# Tuning an antibody against YabP

A methionine sits in a loop of the sporulation protein YabP, from Eubacteriales, beside strands that mix oily and charged side chains. This patch and a nearby lysine-rich helical stretch form the site for an antibody Fv. All structures and binding outcomes here come from computation, and none has been measured.

Target sequence: MIHITQRAHMSLTGLEKVISMEPELVEVETTADHLAIKGQNLHAEKLDMEKGELQLTGTIQGMLYSDKKGKKKAAAIAKRLFR

Starting antibody: VH: EVQLQQSGPELVKPGASVKMSCKASGYSFTGEFMHWVKQKPGQGLEWIGYIILNSGYTKYNEKFKGKATLTSDKSSSTAYMELSSLTSEDSAVYYCARGVDLEYWGQGTLVTVSA VL: DIVMTQSPATLSVTPGDRVSLSCRASQSVFDLLHWYRQKSHESPRLLIKYATKLESGIPSRFSGSGSGSDFTLSINSVEPEDVGVYYCQNGLSSPKTFGSGTKLEIK

Folding the sequences together gives this model.
Amino acid sequence: MIHITQRAHMSLTGLEKVISMEPELVEVETTADHLAIKGQNLHAEKLDMEKGELQLTGTIQGMLYSDKKGKKKAAAIAKRLFR
Amino acid sequence: EVQLQQSGPELVKPGASVKMSCKASGYSFTGEFMHWVKQKPGQGLEWIGYIILNSGYTKYNEKFKGKATLTSDKSSSTAYMELSSLTSEDSAVYYCARGVDLEYWGQGTLVTVSA
Amino acid sequence: DIVMTQSPATLSVTPGDRVSLSCRASQSVFDLLHWYRQKSHESPRLLIKYATKLESGIPSRFSGSGSGSDFTLSINSVEPEDVGVYYCQNGLSSPKTFGSGTKLEIK
């Protein structure tokens, strides 16, 4: 579940892995997807791996997801967002 | 069951390059990520970077850019690390570790740089 | 880079002692903190991930606590096979830096 308010706040559930948490790029895996979030001044207000929860704030500029099954792989998606 | 087998020890001269391997066997749903870690004798662990085995995508610690080059061979499930322009500061054991959270480790490859 | 500071550098104990190893991050890693043990002449082994989650096969005498920037690995009754160096690691962001380690010794 992903909820975005005013391009400034994102709530995410079902979080299973954090690949990278950077101010300009957040990469995570959920139960079904790899997710790359591009933005500025991105930071977590809440991150709880036990509950699988992330609350992210900052300027959200783009979001790309892909299937975790073998056709598309997560880390390459962030590369495409930055072009 | 994930198992990692690293190549044998290397004795090399300053200024040379060395390429070591890490062969993965067994399946892991997070097994696409292969990290590399340096440990100088009697010292701690330094994270070098990772490669995603299927895509060849890499992420490096800035400290090791230009020193380490990570590659992979998907058909043999083998990751490689090449170290260039070797100095005595590069003498260390180098580990590969598989998984996003470095869940499984190889036995290490000893590199000794000696004049 | 997030600097991971571990203390003490060396801890000498008697079997059966309760011990606590400290790890502090220079900025919050939330619960993305991992603990490893490296026995002499062996590779590191993941003990605990996400600050508190014991990995399969790790004895229940090991536990982890903390969140944010301050973390503790506890062993409630040290056994001789627990000797080694314990490392914490930033699992949140690149570079995924390790702490300098705490060497656990038996008196």

H: and L: mark the antibody's heavy and light chains, and unprefixed residues belong to the target. Numbering is sequential along each chain. Each variant is built on and compared with the baseline, the best design so far.

## H:F33R+L:F30V

Which way does binding move with H:F33R+L:F30V?

Prediction: Downward. In the baseline, H:F33 in CDR-H1 rests on I19, and L:F30 in CDR-L1 covers A44, E45 and L47. Both rings go at once and the variant has no reliable pose, so neither mutation can be singled out.

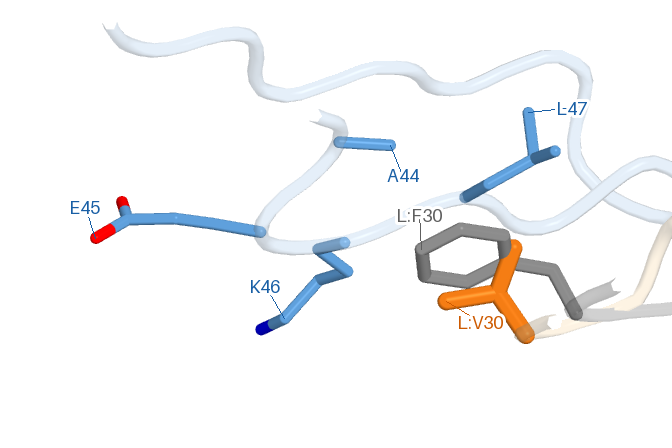
L:F30V near A44, E45, K46 and L47, with the old side chain gray, the new one orange and target residues blue. Throughout, dashed lines are the polar contacts of just the one model drawn; a bond that most other predictions lack is treated as absent in the text.

## L:L92D

Is binding impaired by L:L92D?

Prediction: Yes, severely. This CDR-L3 leucine lies against M21. The variant cannot be placed with confidence, but a carboxylate is plausibly a poor partner for an oily methionine.

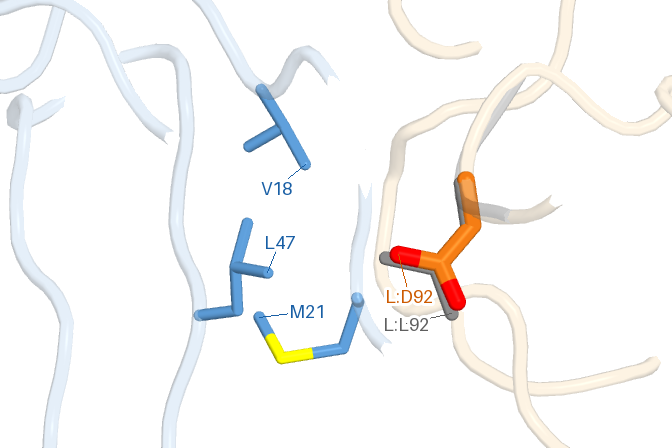
L:L92D laid onto the earlier pose, near V18, M21 and L47.

## H:D101T+L:K96Y

How does binding shift, if at all, with H:D101T+L:K96Y?

Prediction: It shifts downward. H:D101 in CDR-H3 forms a salt bridge with K17, while L:K96 in CDR-L3 grazes V18 and I19. Losing the bridge could matter, but the new pose is uncertain and the two effects are entangled.

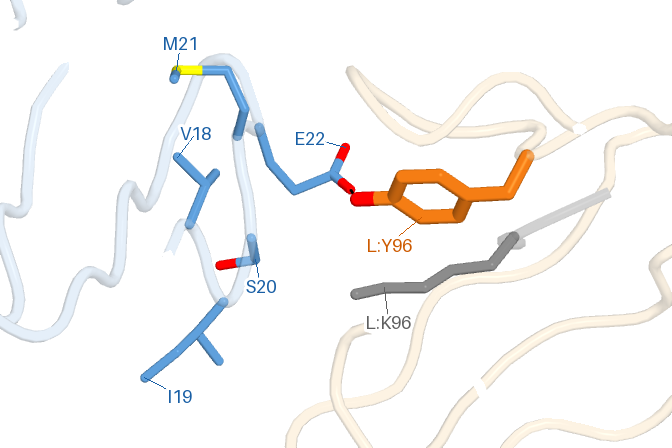
L:K96Y beside the target stretch from V18 to E22.

## L:S94A

In which direction does L:S94A take binding?

Prediction: Upward, making this the new baseline. Both serine and alanine at this CDR-L3 position hydrogen-bond to E22 through their backbone, so the hydroxyl appears dispensable. Elsewhere, H:Y57 leaves A75 and K79. These contacts don't explain the gain.

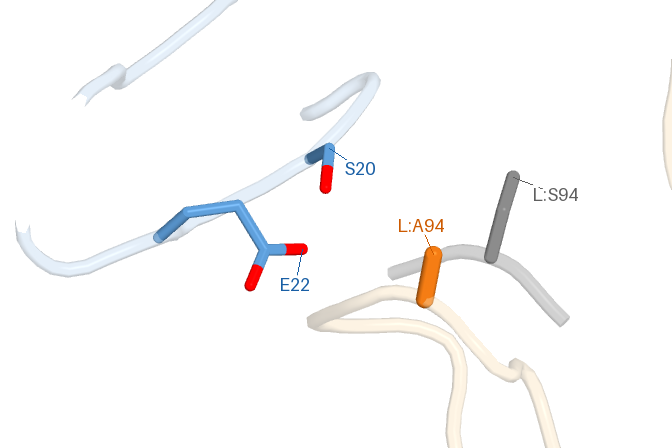
L:S94A near S20 and E22.

## H:F29M

Does H:F29M weaken binding?

Prediction: No, it is roughly preserved. Neither side chain at this CDR-H1 position keeps steady contact with the target, which fits the neutral result. The baseline stays.

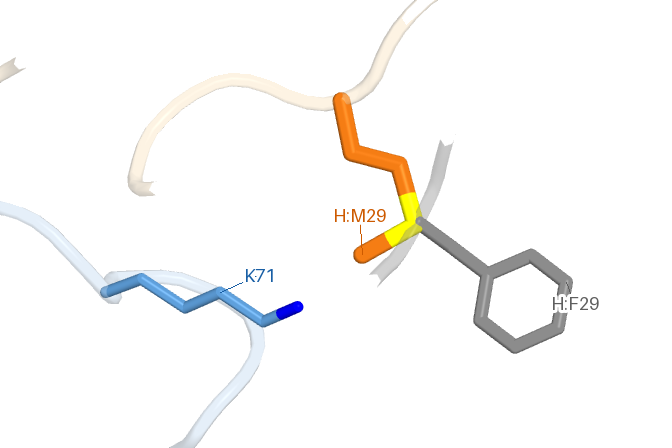
H:F29M near K71, with the old binder laid onto the new pose.

## H:G31D+H:I52E

What happens to binding with H:G31D+H:I52E?

Prediction: It rises sharply, and both mutations join the baseline. Neither position, in CDR-H1 and CDR-H2 respectively, touches the target steadily before or after. However, H:S55 now meets A76 and H:Y57 returns to K79. Added negative charge may suit the lysine-rich surface, though neither mutation is tested alone.

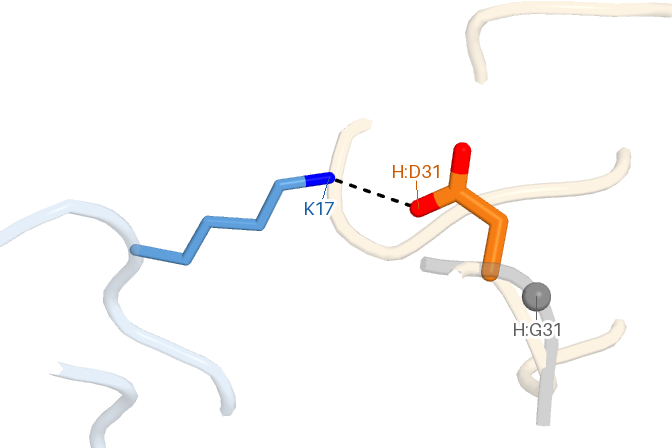
H:G31D with the target's K17.

## L:F30L+L:L92I

Which way does L:F30L+L:L92I send binding?

Prediction: Steeply downward. L:F30 spans A44, E45, K46 and L47, whereas leucine reaches only L47. L:I92 keeps both the packing and the backbone hydrogen bond with M21.

H:K59 gains a salt bridge to E22, but L:A94 loses its bond there and L:D31 slips off D48. The missing ring is the likelier culprit, although the isoleucine may contribute.

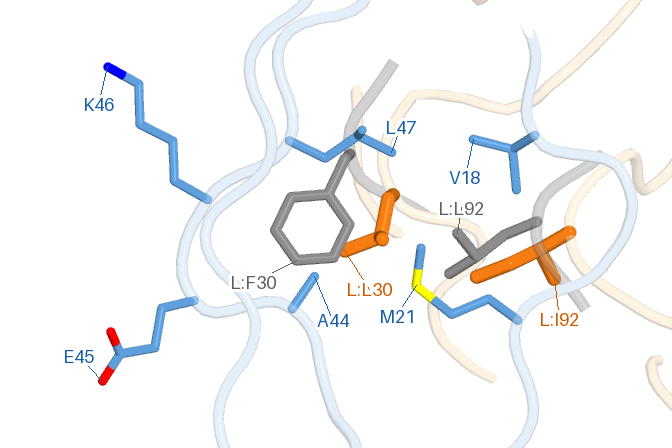
L:F30L+L:L92I with V18, M21 and the stretch from A44 to L47.

## L:Y50L

Does binding suffer with L:Y50L?

Prediction: Yes, it weakens. Leucine at this CDR-L2 position still touches M49, as tyrosine does. Yet the H:E103 salt bridge to K17 disappears, along with L:F30's contact with E45 and L:D31's packing on D48. H:Y50 gains a hydrogen bond to E27, apparently too little compensation.

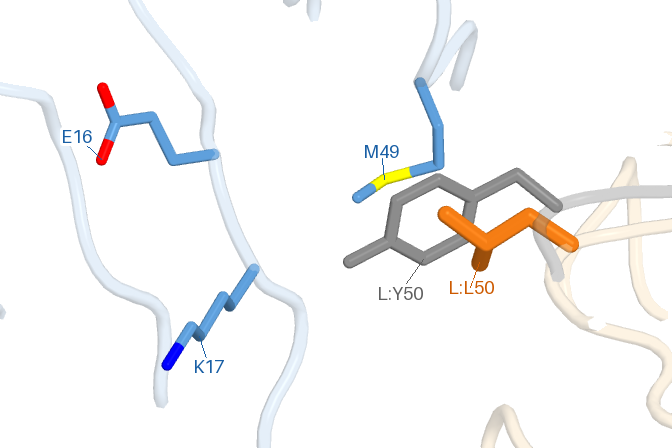
L:Y50L near E16, K17 and M49.

## H:Y50L+H:V100R

How does binding respond to H:Y50L+H:V100R?

Prediction: It falls sharply. H:Y50 in CDR-H2 skims I19, S20 and E27, and H:V100 in CDR-H3 nestles against K17 and I19. A bulky, positive arginine could crowd and repel K17, but with paired mutations and no trustworthy pose, that remains a guess.

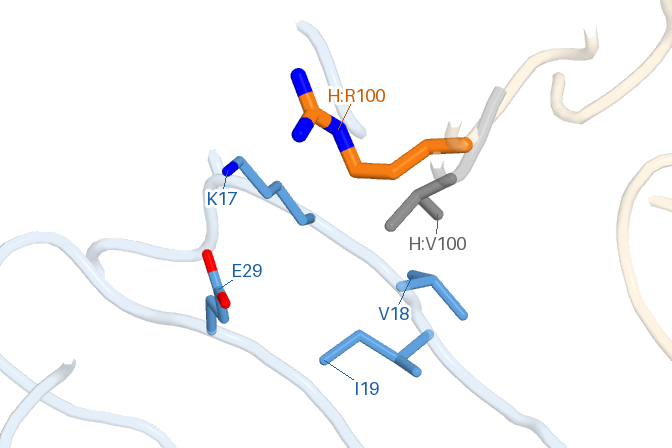
H:V100R near K17, V18, I19 and E29.

## L:D31N+L:A94S

Does binding go up or down with L:D31N+L:A94S?

Prediction: Down. L:D31 in CDR-L1 sits against D48 and M49 and hydrogen-bonds to the M49 backbone. Asparagine keeps all this and replaces the like-charge pairing with a hydrogen bond to D48, which looks attractive.

L:S94 still bonds to E22, but L:L92 and L:K96 lose their hydrogen bonds to the backbones of M21 and I19. Since the serine undoes an earlier gain, the asparagine need not be at fault.

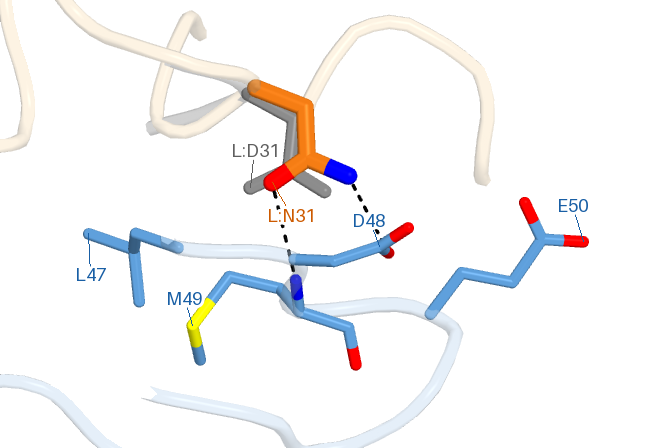
L:D31N beside L47, D48, M49 and E50.

## L:K96Y

Is binding harmed by L:K96Y alone?

Prediction: Yes, it drops. The baseline lysine hydrogen-bonds to the I19 backbone, while tyrosine only brushes I19 and S20, perhaps because its rigid ring cannot reach the same spot. The L:L92–M21 hydrogen bond, H:E103–K17 bridge and H:S55–A76 contact also go, despite new H:K59–E22 and L:S93–M21 contacts.

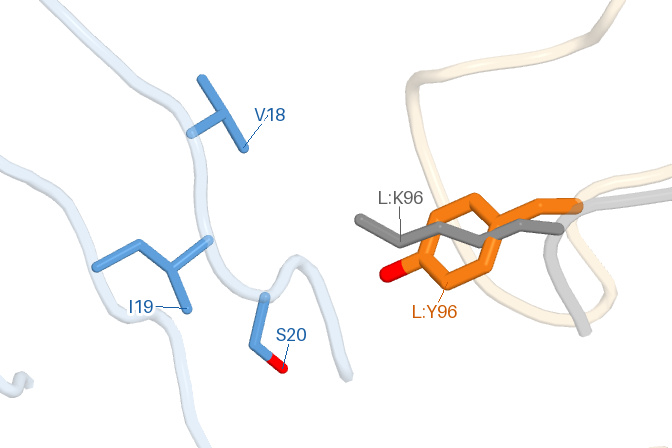
L:K96Y near V18, I19 and S20.

## L:G91E

How does L:G91E change binding, if at all?

Prediction: It lowers it greatly. This CDR-L3 glycine lightly touches V18, and glutamate finds no steady partner. L:K53 gains a hydrogen bond to the M49 backbone, but those to the M21 and I19 backbones vanish. The loop may need glycine's small size or flexibility to lie along the strand.

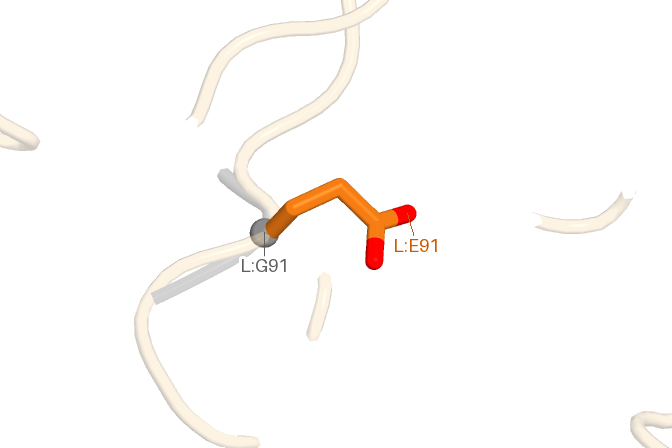
L:G91E, with no target residue close enough to draw.

## L:Y50E

Where does L:Y50E take binding?

Prediction: Downward. Glutamate still contacts M49, but as with leucine, the H:E103–K17 bridge and L:D31's packing on D48 are lost. An oily and an acidic replacement share these losses, suggesting that tyrosine's shape supports the surrounding interface.

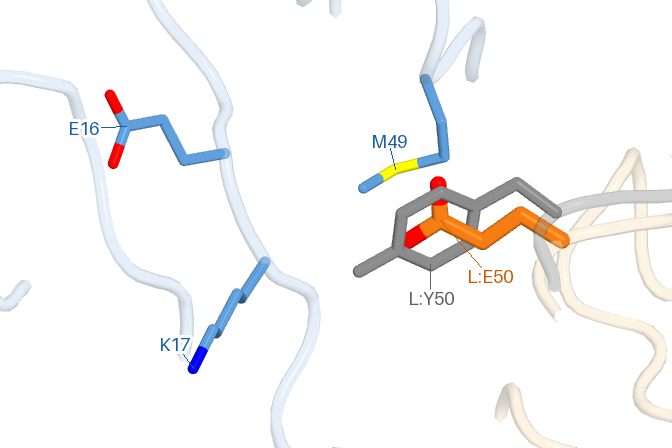
L:Y50E near E16, K17 and M49.

## L:D31P

Does L:D31P impair binding?

Prediction: Yes. Proline touches L47, giving up aspartate's contacts with D48 and M49, including the hydrogen bond. H:K59 gains a bridge to E27, but contacts with A44, A76 and K79 go. Removing the charge repulsion seems not to repay these losses.

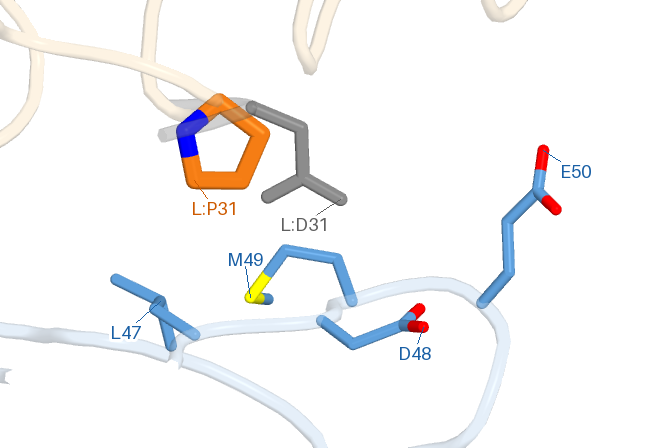
L:D31P beside L47, D48, M49 and E50.

## H:F33V

How does binding shift with H:F33V?

Prediction: It shifts upward, giving a new baseline. Valine gives up phenylalanine's contact with I19 and makes no steady one itself. In exchange, H:Y50 settles onto I19 and S20, and L:K96 onto S20. The smaller side chain may let its neighbors approach the strand.

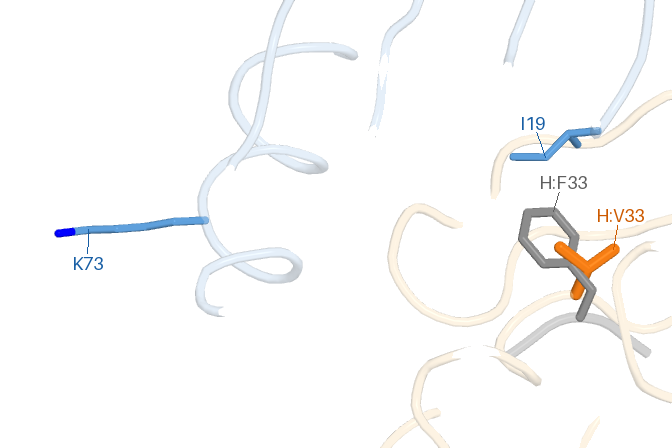
H:F33V with I19 and K73.

## L:F30L+L:D31S

Which direction does binding take with L:F30L+L:D31S?

Prediction: Downward. Leucine again keeps only L47 from the stretch that phenylalanine covers. Serine merely grazes L47 and M49, losing the D48 contact and the hydrogen bond to M49. Either mutation could account for the decline.

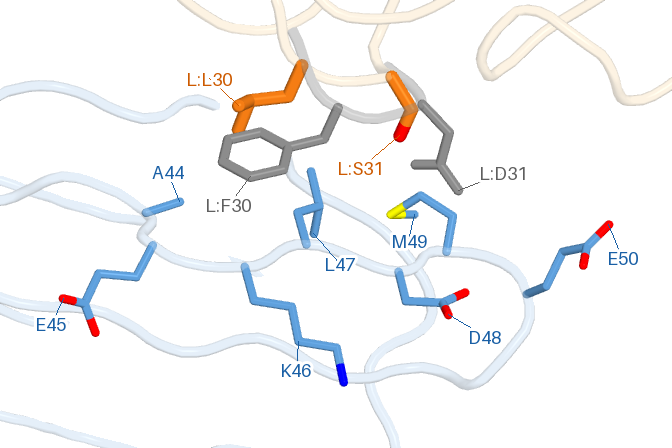
L:F30L+L:D31S along the target stretch from A44 to E50.

## The resulting design

The best design carries H:G31D+H:F33V+H:I52E+L:S94A. It is predicted to bind far better than the starting antibody, with a confidently modelled interface.

Final antibody: VH: EVQLQQSGPELVKPGASVKMSCKASGYSFTDEVMHWVKQKPGQGLEWIGYIELNSGYTKYNEKFKGKATLTSDKSSSTAYMELSSLTSEDSAVYYCARGVDLEYWGQGTLVTVSA VL: DIVMTQSPATLSVTPGDRVSLSCRASQSVFDLLHWYRQKSHESPRLLIKYATKLESGIPSRFSGSGSGSDFTLSINSVEPEDVGVYYCQNGLSAPKTFGSGTKLEIK

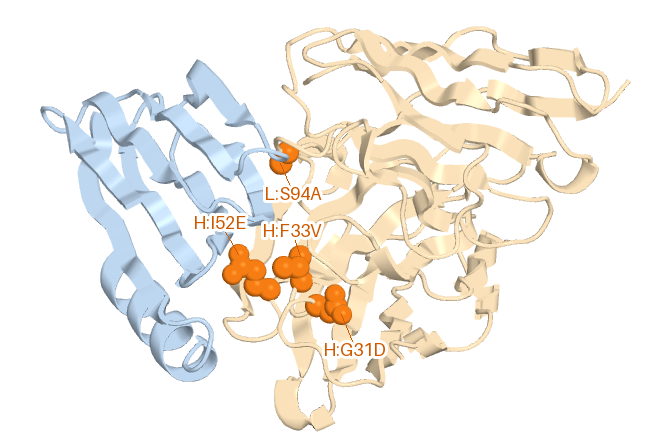
The final complex, with the target pale blue, the binder pale orange and the changed side chains as orange spheres.

## What YabP wants from a binder

The predictions favor aromatic rings at L:F30, across A44 to L47, and at L:Y50, against M49. Oily L:L32 meets V18, L47 and M49 as well, though it is never varied. L:D31 is worth keeping despite nearby D48, probably for its hydrogen bond to the M49 backbone.

Along the strand from K17 to E22, they favor a compact CDR-L3: glycine at L:91, leucine at L:92 against M21, alanine at L:94 by E22, and lysine at L:96 bonding to the I19 backbone. On the heavy chain, H:V100 and acidic H:E103 meet K17, and a small H:V33 appears to leave room for H:Y50. The acidic pair H:D31 and H:E52 is favored too, although its predicted benefit seems indirect.

Avoid acids at L:91 and L:92, replacements for the two light-chain rings, and tyrosine at L:96. Be wary of arginine beside K17 and of trading the strand's backbone hydrogen bonds for a new contact elsewhere.